Nanobody recognition of a helix-hairpin-helix domain protein

An aspartate near the end of a helix, with acidic neighbours on either side, marked the binding site on this target, a helix-hairpin-helix DNA-binding motif class 1 domain-containing protein from Gammaproteobacteria. All structures and outcomes described here were computed predictions, untested by experiment.

Target sequence: MKQLLTCLMFALSLVLAPTAWSADDSATPEAAQAQTIQVNINTADAKTLAEKLEGVGPSKAAAIIEYRDDHGAFRAPDDLIKVKGIGSATLKKNRDRIKV

Starting nanobody: QWQLVESGGGLVQAGGSLRLSCTASGFPVSTTAVGWYRQTAGNEREWVAFIKRKGGTNYADSVEGRFTISRDNAKNTVYLQMNSLKPEDTAVYYCAASRYLGGGYYVKQYWGQGTPVTVSS

In silico complex, binder last:
Amino acid sequence: MKQLLTCLMFALSLVLAPTAWSADDSATPEAAQAQTIQVNINTADAKTLAEKLEGVGPSKAAAIIEYRDDHGAFRAPDDLIKVKGIGSATLKKNRDRIKV
Amino acid sequence: QWQLVESGGGLVQAGGSLRLSCTASGFPVSTTAVGWYRQTAGNEREWVAFIKRKGGTNYADSVEGRFTISRDNAKNTVYLQMNSLKPEDTAVYYCAASRYLGGGYYVKQYWGQGTPVTVSS
């Protein structure tokens, strides 16, 4: 079972009969590749940012949220460097993990 | 406590218009960034528009020129005016705001329940 299946499927991959609904809570294929998981920095919450981005703890995650609240959506992954406390080293560690 | 309630969704013909409302409780929209997002079945949630704490606005490329975000501080409400609607605008629309807690150590985002919009061709 390939980490299995996908995502809104708990609601919908379920069925033809009323009792065959399942919520989308199966393990995803991305579970085995957590360090390659893409994090959308425009929609992720602070907890997700802190958990999935290396070198980003709670205060840097809050700073990312505050930057986007004050300046609008990030236009490119590289724009993360504009957030206070995020330097080039942190950006480079996470470059392949983030999307907009 | 912070709450957001969307309203104004419904069925509309392509080319038509609809205005969504996001009414806030527990905080003033005048000093809070509020965003509109949308989601179709089987897809990730997509950012649509933002009104910043200082009042500036930003839009996703797919809606710029057709959608307008605004706020009415007296009613504590943020609006999304949607004009020239297309079938691809069909989605559940959510508004969201961020609350900074613990002296900025913790950020919690609040979401409305969503308001469905269907644009028929």
């Amino acid at each position: 079972m390939k980490q299995l299946l996908t995502c809104l499927m708990f609601a919908l991959s379920l069925v033809l009969a009323p009792t065959a609904w399942s919520a989308d809570d199966s393990a995803t294929p991305e579970a085995a590749q957590a360090q390659t998981i893409q994090v959308n920095i425009n929609t992720a919450d602070a907890k997700t940012l802190a958990e999935k981005l290396e070198g980003v703890g709670p205060s840097k995650a809050a700073a990312i949220i505050e930057y986007r609240d004050d300046h609008g959506a990030f236009r490119a992954p590289d724009d993360l460097i504009k957030v206070k406390g995020i330097g080039s080293a942190t950006l480079k560690k996470n470059r392949d993990r983030i999307k907009v | 406590q912070w709450q957001l309630v969307e309203s104004g969704g419904g069925l509309v013909q392509a080319g038509g218009s609809l205005r969504l409302s996001c009414t806030a409780s527990g905080f003033p929209v005048s000093t809070t960034a509020v965003g509109w997002y949308r989601q179709t079945a089987g897809n990730e949630r997509e950012w649509v528009a933002f009104i910043k704490r200082k009042g500036g606005t930003n839009y996703a490329d797919s809606v710029e020129g057709r959608f307008t975000i605004s706020r009415d501080n007296a009613k504590n409400t943020v609006y999304l005016q949607m004009n020239s609607l297309k079938p691809e605008d069909t989605a559940v629309y959510y508004c969201a705001a961020s609350r900074y807690l613990g002296g900025g150590y913790y950020v919690k985002q609040y979401w409305g329940q969503g308001t469905p919009v269907t644009v028929s061709s």

Numbering runs sequentially along each chain, not by an antibody scheme. The aspartate, target D69, initially lay against binder A33 and F50 and formed hydrogen bonds with binder S98 and Y100. Binder R53 made salt bridges with target E66 and D70, while binder V107 covered a nonpolar patch of target A46, A62 and I65.

1. With A33K, K52F and Y105I on the binder, one in each CDR, predicted affinity decreased relative to the starting design. The original residues had touched target D69, D70 and H71, and P58, respectively. The variant had no reliable pose; lysine might complement an aspartate, but perhaps lacked room here.

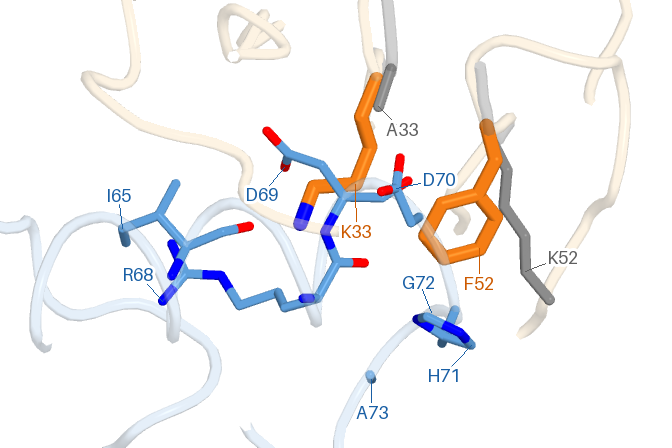
Binder K52F and A33K are laid onto the earlier pose near target D69, D70 and H71, with old side chains gray, new ones orange and target residues blue. Dashes in these pictures mark polar contacts in a single prediction; the text counts only contacts that most of the models share.

2. It seemed that R53G in CDR2, with Y100L and V107A in CDR3, left predicted affinity far lower. The mutations removed the charge that paired with target E66 and D70, the hydroxyl available to D69, and much of the side chain covering the nonpolar patch. No convincing pose emerged, and the three losses could not be weighed separately.

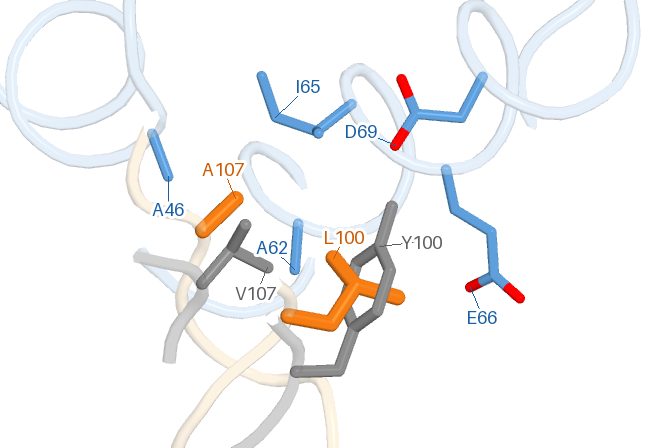
Binder Y100L and V107A are shown with target A46, A62, I65, E66 and D69.

3. The computed change in binding for A33Y and Y105I was a large decrease. A bulky ring replaced the methyl group against target D69, and isoleucine replaced the ring against target P58. Crowding at binder position 33 was plausible, although the complex was too uncertain to show it.

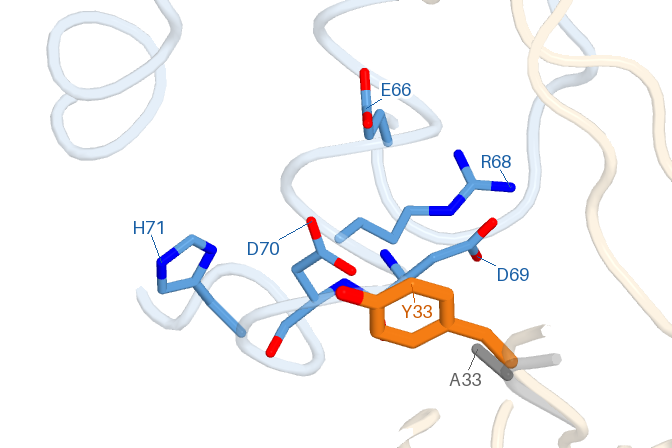
Binder A33Y is laid onto the earlier pose near target R68, D69 and D70.

4. Modelling G104P and Q109M, both in CDR3, suggested better binding. Methionine kept glutamine's contact with target D45 but not I65, while proline only grazed target P58 and may have stiffened the loop. Elsewhere, the backbone of binder Y59 gained a hydrogen bond to target R75, and binder S98 lost its bond to target D69. Neither mutation could be credited alone, and both were carried forward.

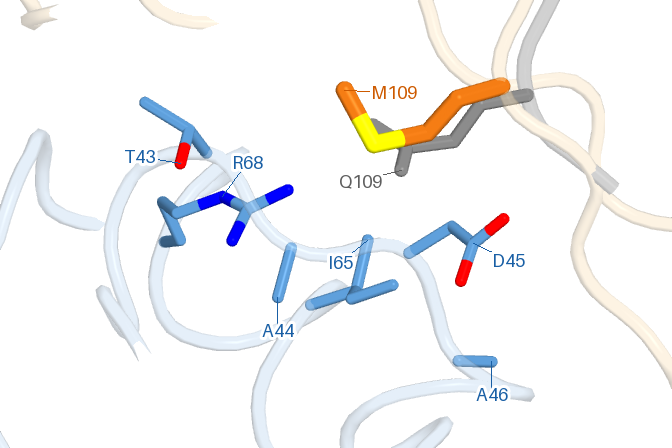
Binder Q109M is shown with target T43, D45 and I65.

5. With K52A, T57I and S98T, predicted affinity fell relative to the best design so far. In CDR2, lysine had lain along target D70, H71 and G72, whereas alanine retained only H71; position 57 made no lasting contact in either form. In CDR3, threonine pressed against target I65, which serine had only brushed. The set was discarded.

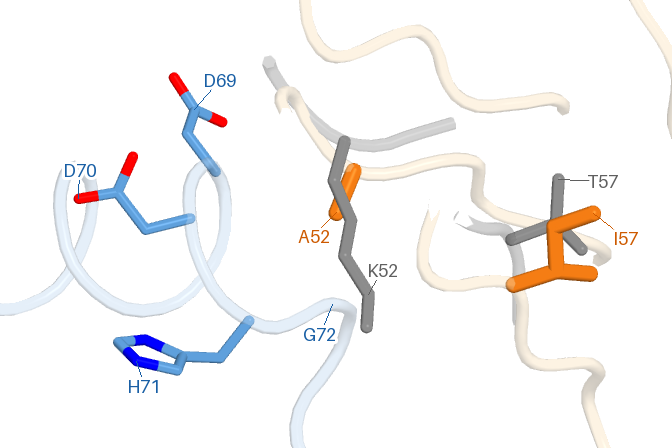
Binder K52A and T57I are shown with target D69 through G72.

6. A33N and Y106M appeared to leave predicted affinity much lower. Binder Y106 in CDR3 had no stable partner on the target, so suspicion fell on the larger, polar asparagine beside target D69. Without a dependable pose, however, an effect of methionine on loop shape remained possible.

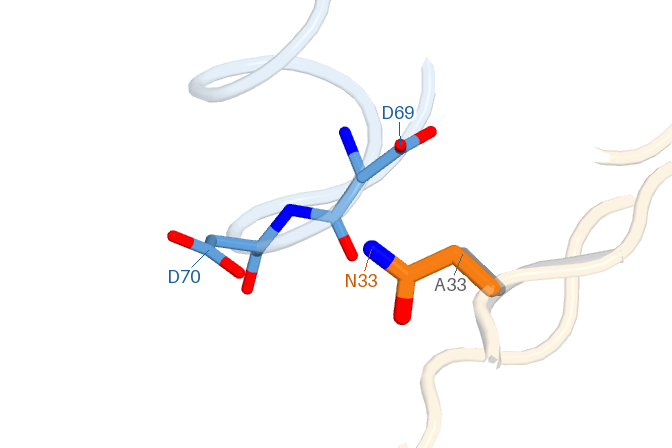
Binder A33N is laid onto the earlier pose beside target D69 and D70.

7. For K52Q and S98T, the predicted change in binding was a decrease. Glutamine preserved lysine's contacts with target D70, H71 and G72 and added a hydrogen bond to the H71 backbone, while threonine again met target I65. These contacts did not explain the decline.

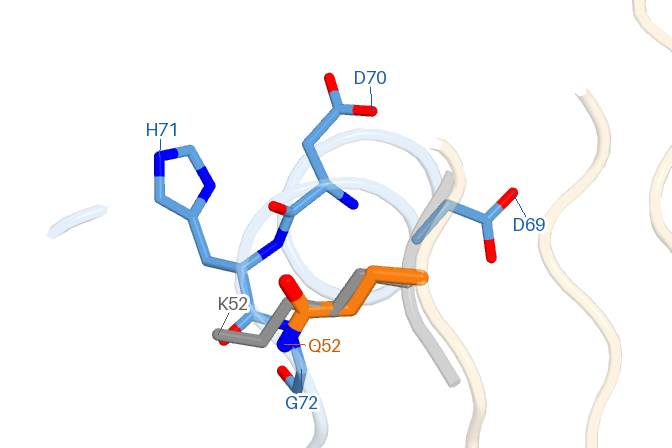
Binder K52Q is shown with target D70, H71 and G72.

8. Evaluating A33K, N58H and Y105F suggested far poorer predicted binding. Binder N58 in CDR2 had rested on target G72, and binder Y105 on target P58. The variant could not be placed with confidence. Enlarging the alanine against target D69 was again a possible cause, as was fitting a histidine ring against the target's loop.

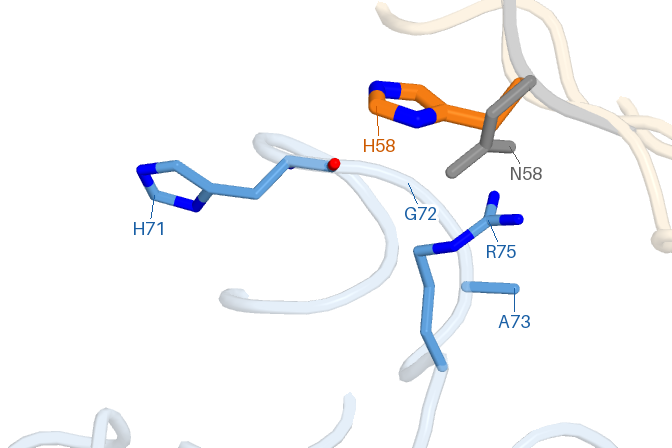
Binder N58H is shown with target H71, G72, A73 and R75.

9. With K52E and S98T, expected affinity dropped below that of the best design so far. Glutamate kept lysine's packing and bonded to the backbone of target G72, though it brought negative charge near target D70. Threonine once more contacted target I65. Every round containing S98T had declined, which implicated that branched side chain without isolating it.

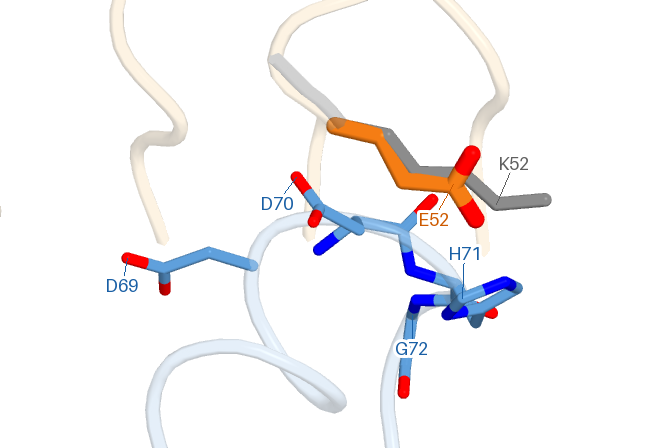
Binder K52E is shown with target D69 through G72.

10. It seemed that A33Y and P104L left computed affinity far lower. Leucine removed the backbone constraint of a proline that had scarcely reached target P58, and tyrosine again added bulk beside target D69. No trustworthy pose was found, as with every earlier replacement of binder A33.

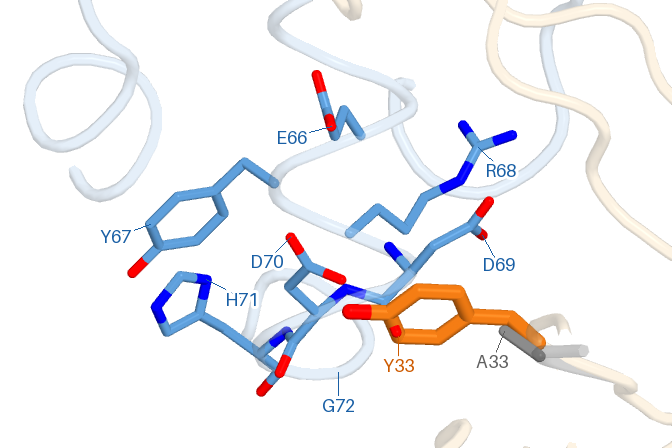
Binder A33Y is laid onto the earlier pose alongside target E66 through G72.

11. For K52A and Y105P, the computed change in binding was essentially none. Alanine only skimmed target D69 through G72, and proline maintained the contact with target P58. Binder W47, R53 and N58 gained packing against target N42, D69 and A73, respectively, perhaps offsetting the lost lysine contacts. The pair was not kept.

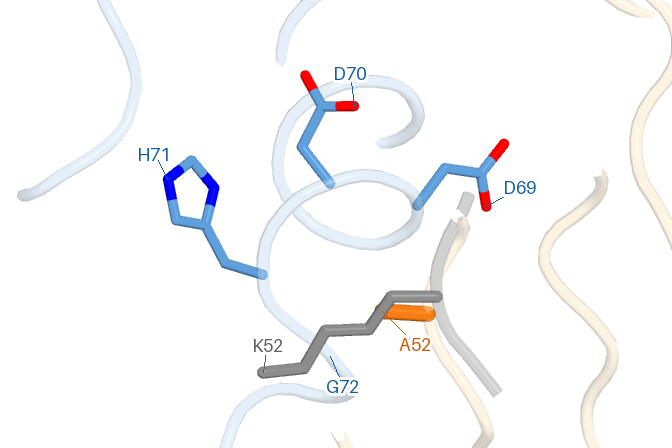
Binder K52A is shown with target D69 through G72.

12. Modelling K52A and Y100Q suggested better binding. Alanine again made only glancing contact, and glutamine gave up tyrosine's packing on target E66 and hydrogen bond to D69. However, binder R53 gained packing and a salt bridge with target D69, and binder F50 reached target A73. Shortening residue 52 may have let its neighbours settle closer. Both mutations entered the best design so far.

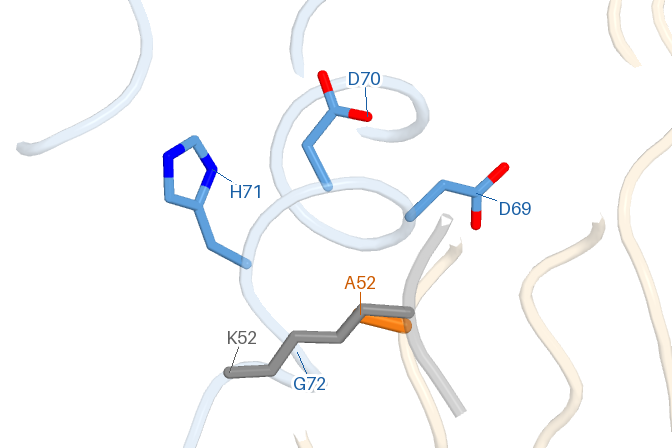
Binder K52A is shown beside target D69, D70, H71 and G72.

13. With Q100Y, G103V and Y105L in CDR3, predicted affinity increased over the best design so far. The restored tyrosine recovered its packing on target E66 and hydrogen bond to D69. Neither valine nor leucine held a steady contact, so binder Y105's packing on target P58 and S59 was lost, as was binder V107's on target A46. Tyrosine offered the likeliest explanation, though it was not tested alone. All three were carried forward.

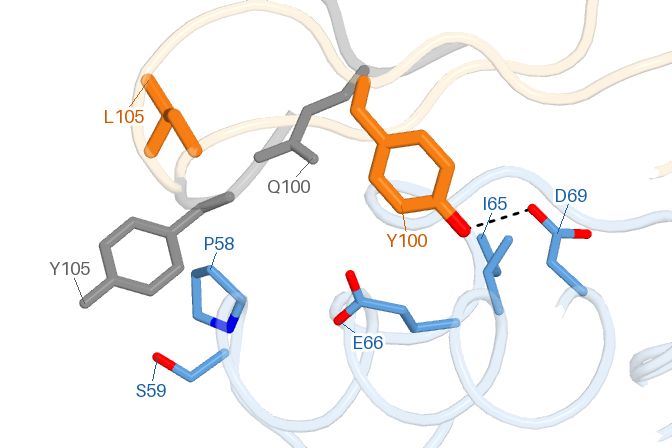
Binder Y105L and Q100Y are shown with target P58, S59, E66 and D69.

14. A33P and F50Y appeared to leave modelled affinity much lower. Both original residues had touched target D69, with F50 in CDR2 also spanning target R68, G72 and A73. Proline could have distorted CDR1, or the added hydroxyl could have disturbed a close fit; no reliable pose was available to distinguish these.

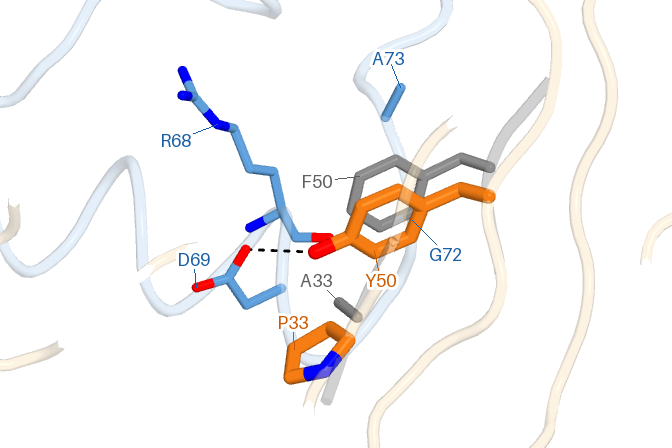
Binder F50Y and A33P are shown with target R68, D69, G72 and A73.

15. The predicted change in binding for R53M and Y100G was a steep decrease. Methionine could not reproduce arginine's salt bridges to target D69 and D70, and glycine had no ring to lay on target E66. The pose became uncertain. Since losing this tyrosine had been tolerated in round 12, the missing charge was the stronger suspect, although glycine might also have loosened CDR3.

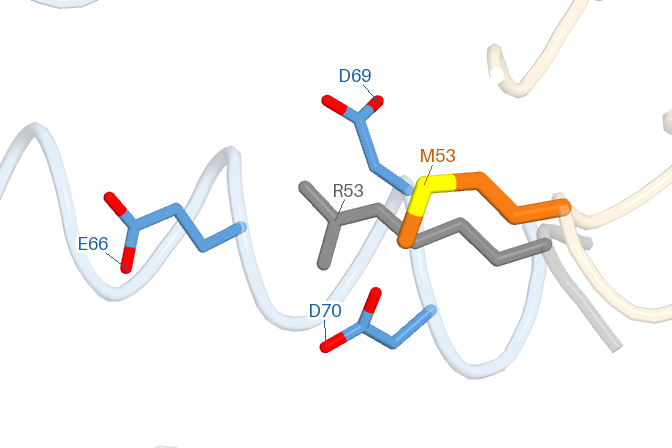
Binder R53M is shown with target E66, D69 and D70.

16. Evaluating F50Y and Y100N suggested far poorer predicted binding. The new tyrosine kept phenylalanine's contacts and added a hydrogen bond to target D69, while asparagine lost the hold on target E66 and D69. Binder M109 gained packing on target D45. A hydroxyl at position 50 apparently could not substitute for the tyrosine at 100, perhaps because burying it carried a cost.

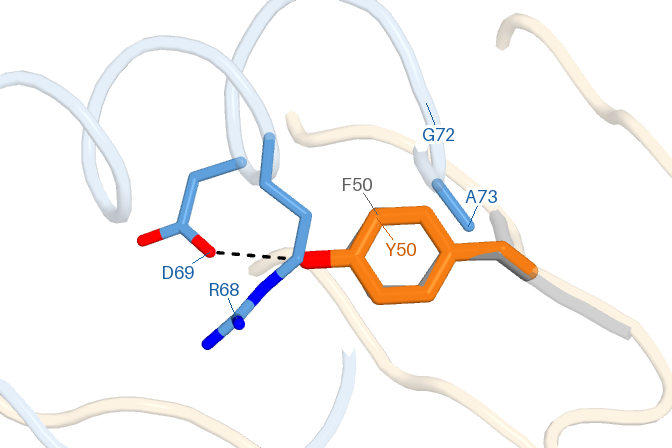
Binder F50Y is shown with target R68, D69, G72 and A73.

17. With A52Y, R53H and Y100R, predicted affinity fell sharply relative to the best design so far. Tyrosine added bulk where alanine had just grazed the target, and the shorter, mostly neutral histidine was ill suited to bridging target D69 and D70. Arginine in place of the ring against target E66 evidently did not compensate, and no credible pose remained.

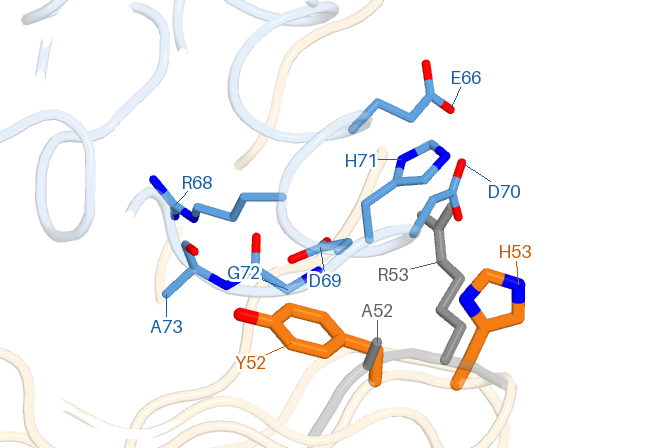
Binder A52Y and R53H are laid onto the earlier pose near target D69, D70 and H71.

The best design overall came from round 13 and carried K52A, G103V, G104P, Y105L and Q109M. It had a confidently modelled interface and was predicted to bind far better than the starting nanobody.

Final sequence: QWQLVESGGGLVQAGGSLRLSCTASGFPVSTTAVGWYRQTAGNEREWVAFIARKGGTNYADSVEGRFTISRDNAKNTVYLQMNSLKPEDTAVYYCAASRYLGVPLYVKMYWGQGTPVTVSS

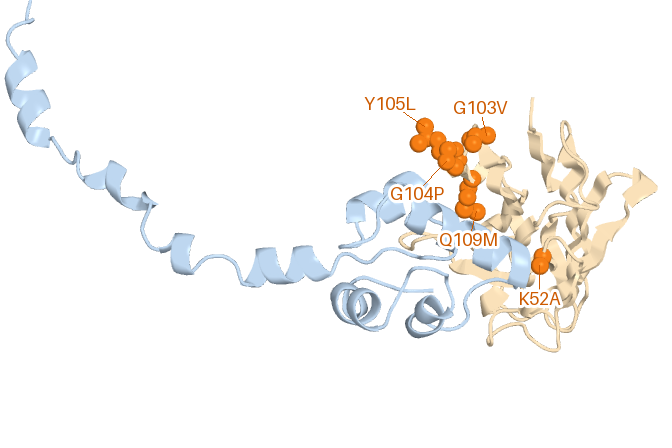
The final complex is shown with the target pale blue, the binder pale orange and side chains that differ from the start as orange spheres.

The predictions favored a binder that surrounded target D69 with a small alanine at 33, a phenylalanine at 50, a positively charged arginine at 53 and a hydrogen-bonding tyrosine at 100. Alanine at 52 suited this arrangement in the best designs. Binder V107 supplied a nonpolar side chain for target A62 and I65, while binder Y37, M109 and W111 gathered on target T43. At the edges, acidic side chains met basic ones: binder E44 paired with target K99, and binder D61 and E64 with target R75.

The predictions disfavored variants that replaced binder A33, removed the charge at 53, or contained F50Y or S98T, although each of these was tested only alongside other mutations. Extra hydrogen bonds did not reliably improve predicted binding. The favored designs combined a close fit at the end of the target's helix with a positive charge placed to reach its aspartates.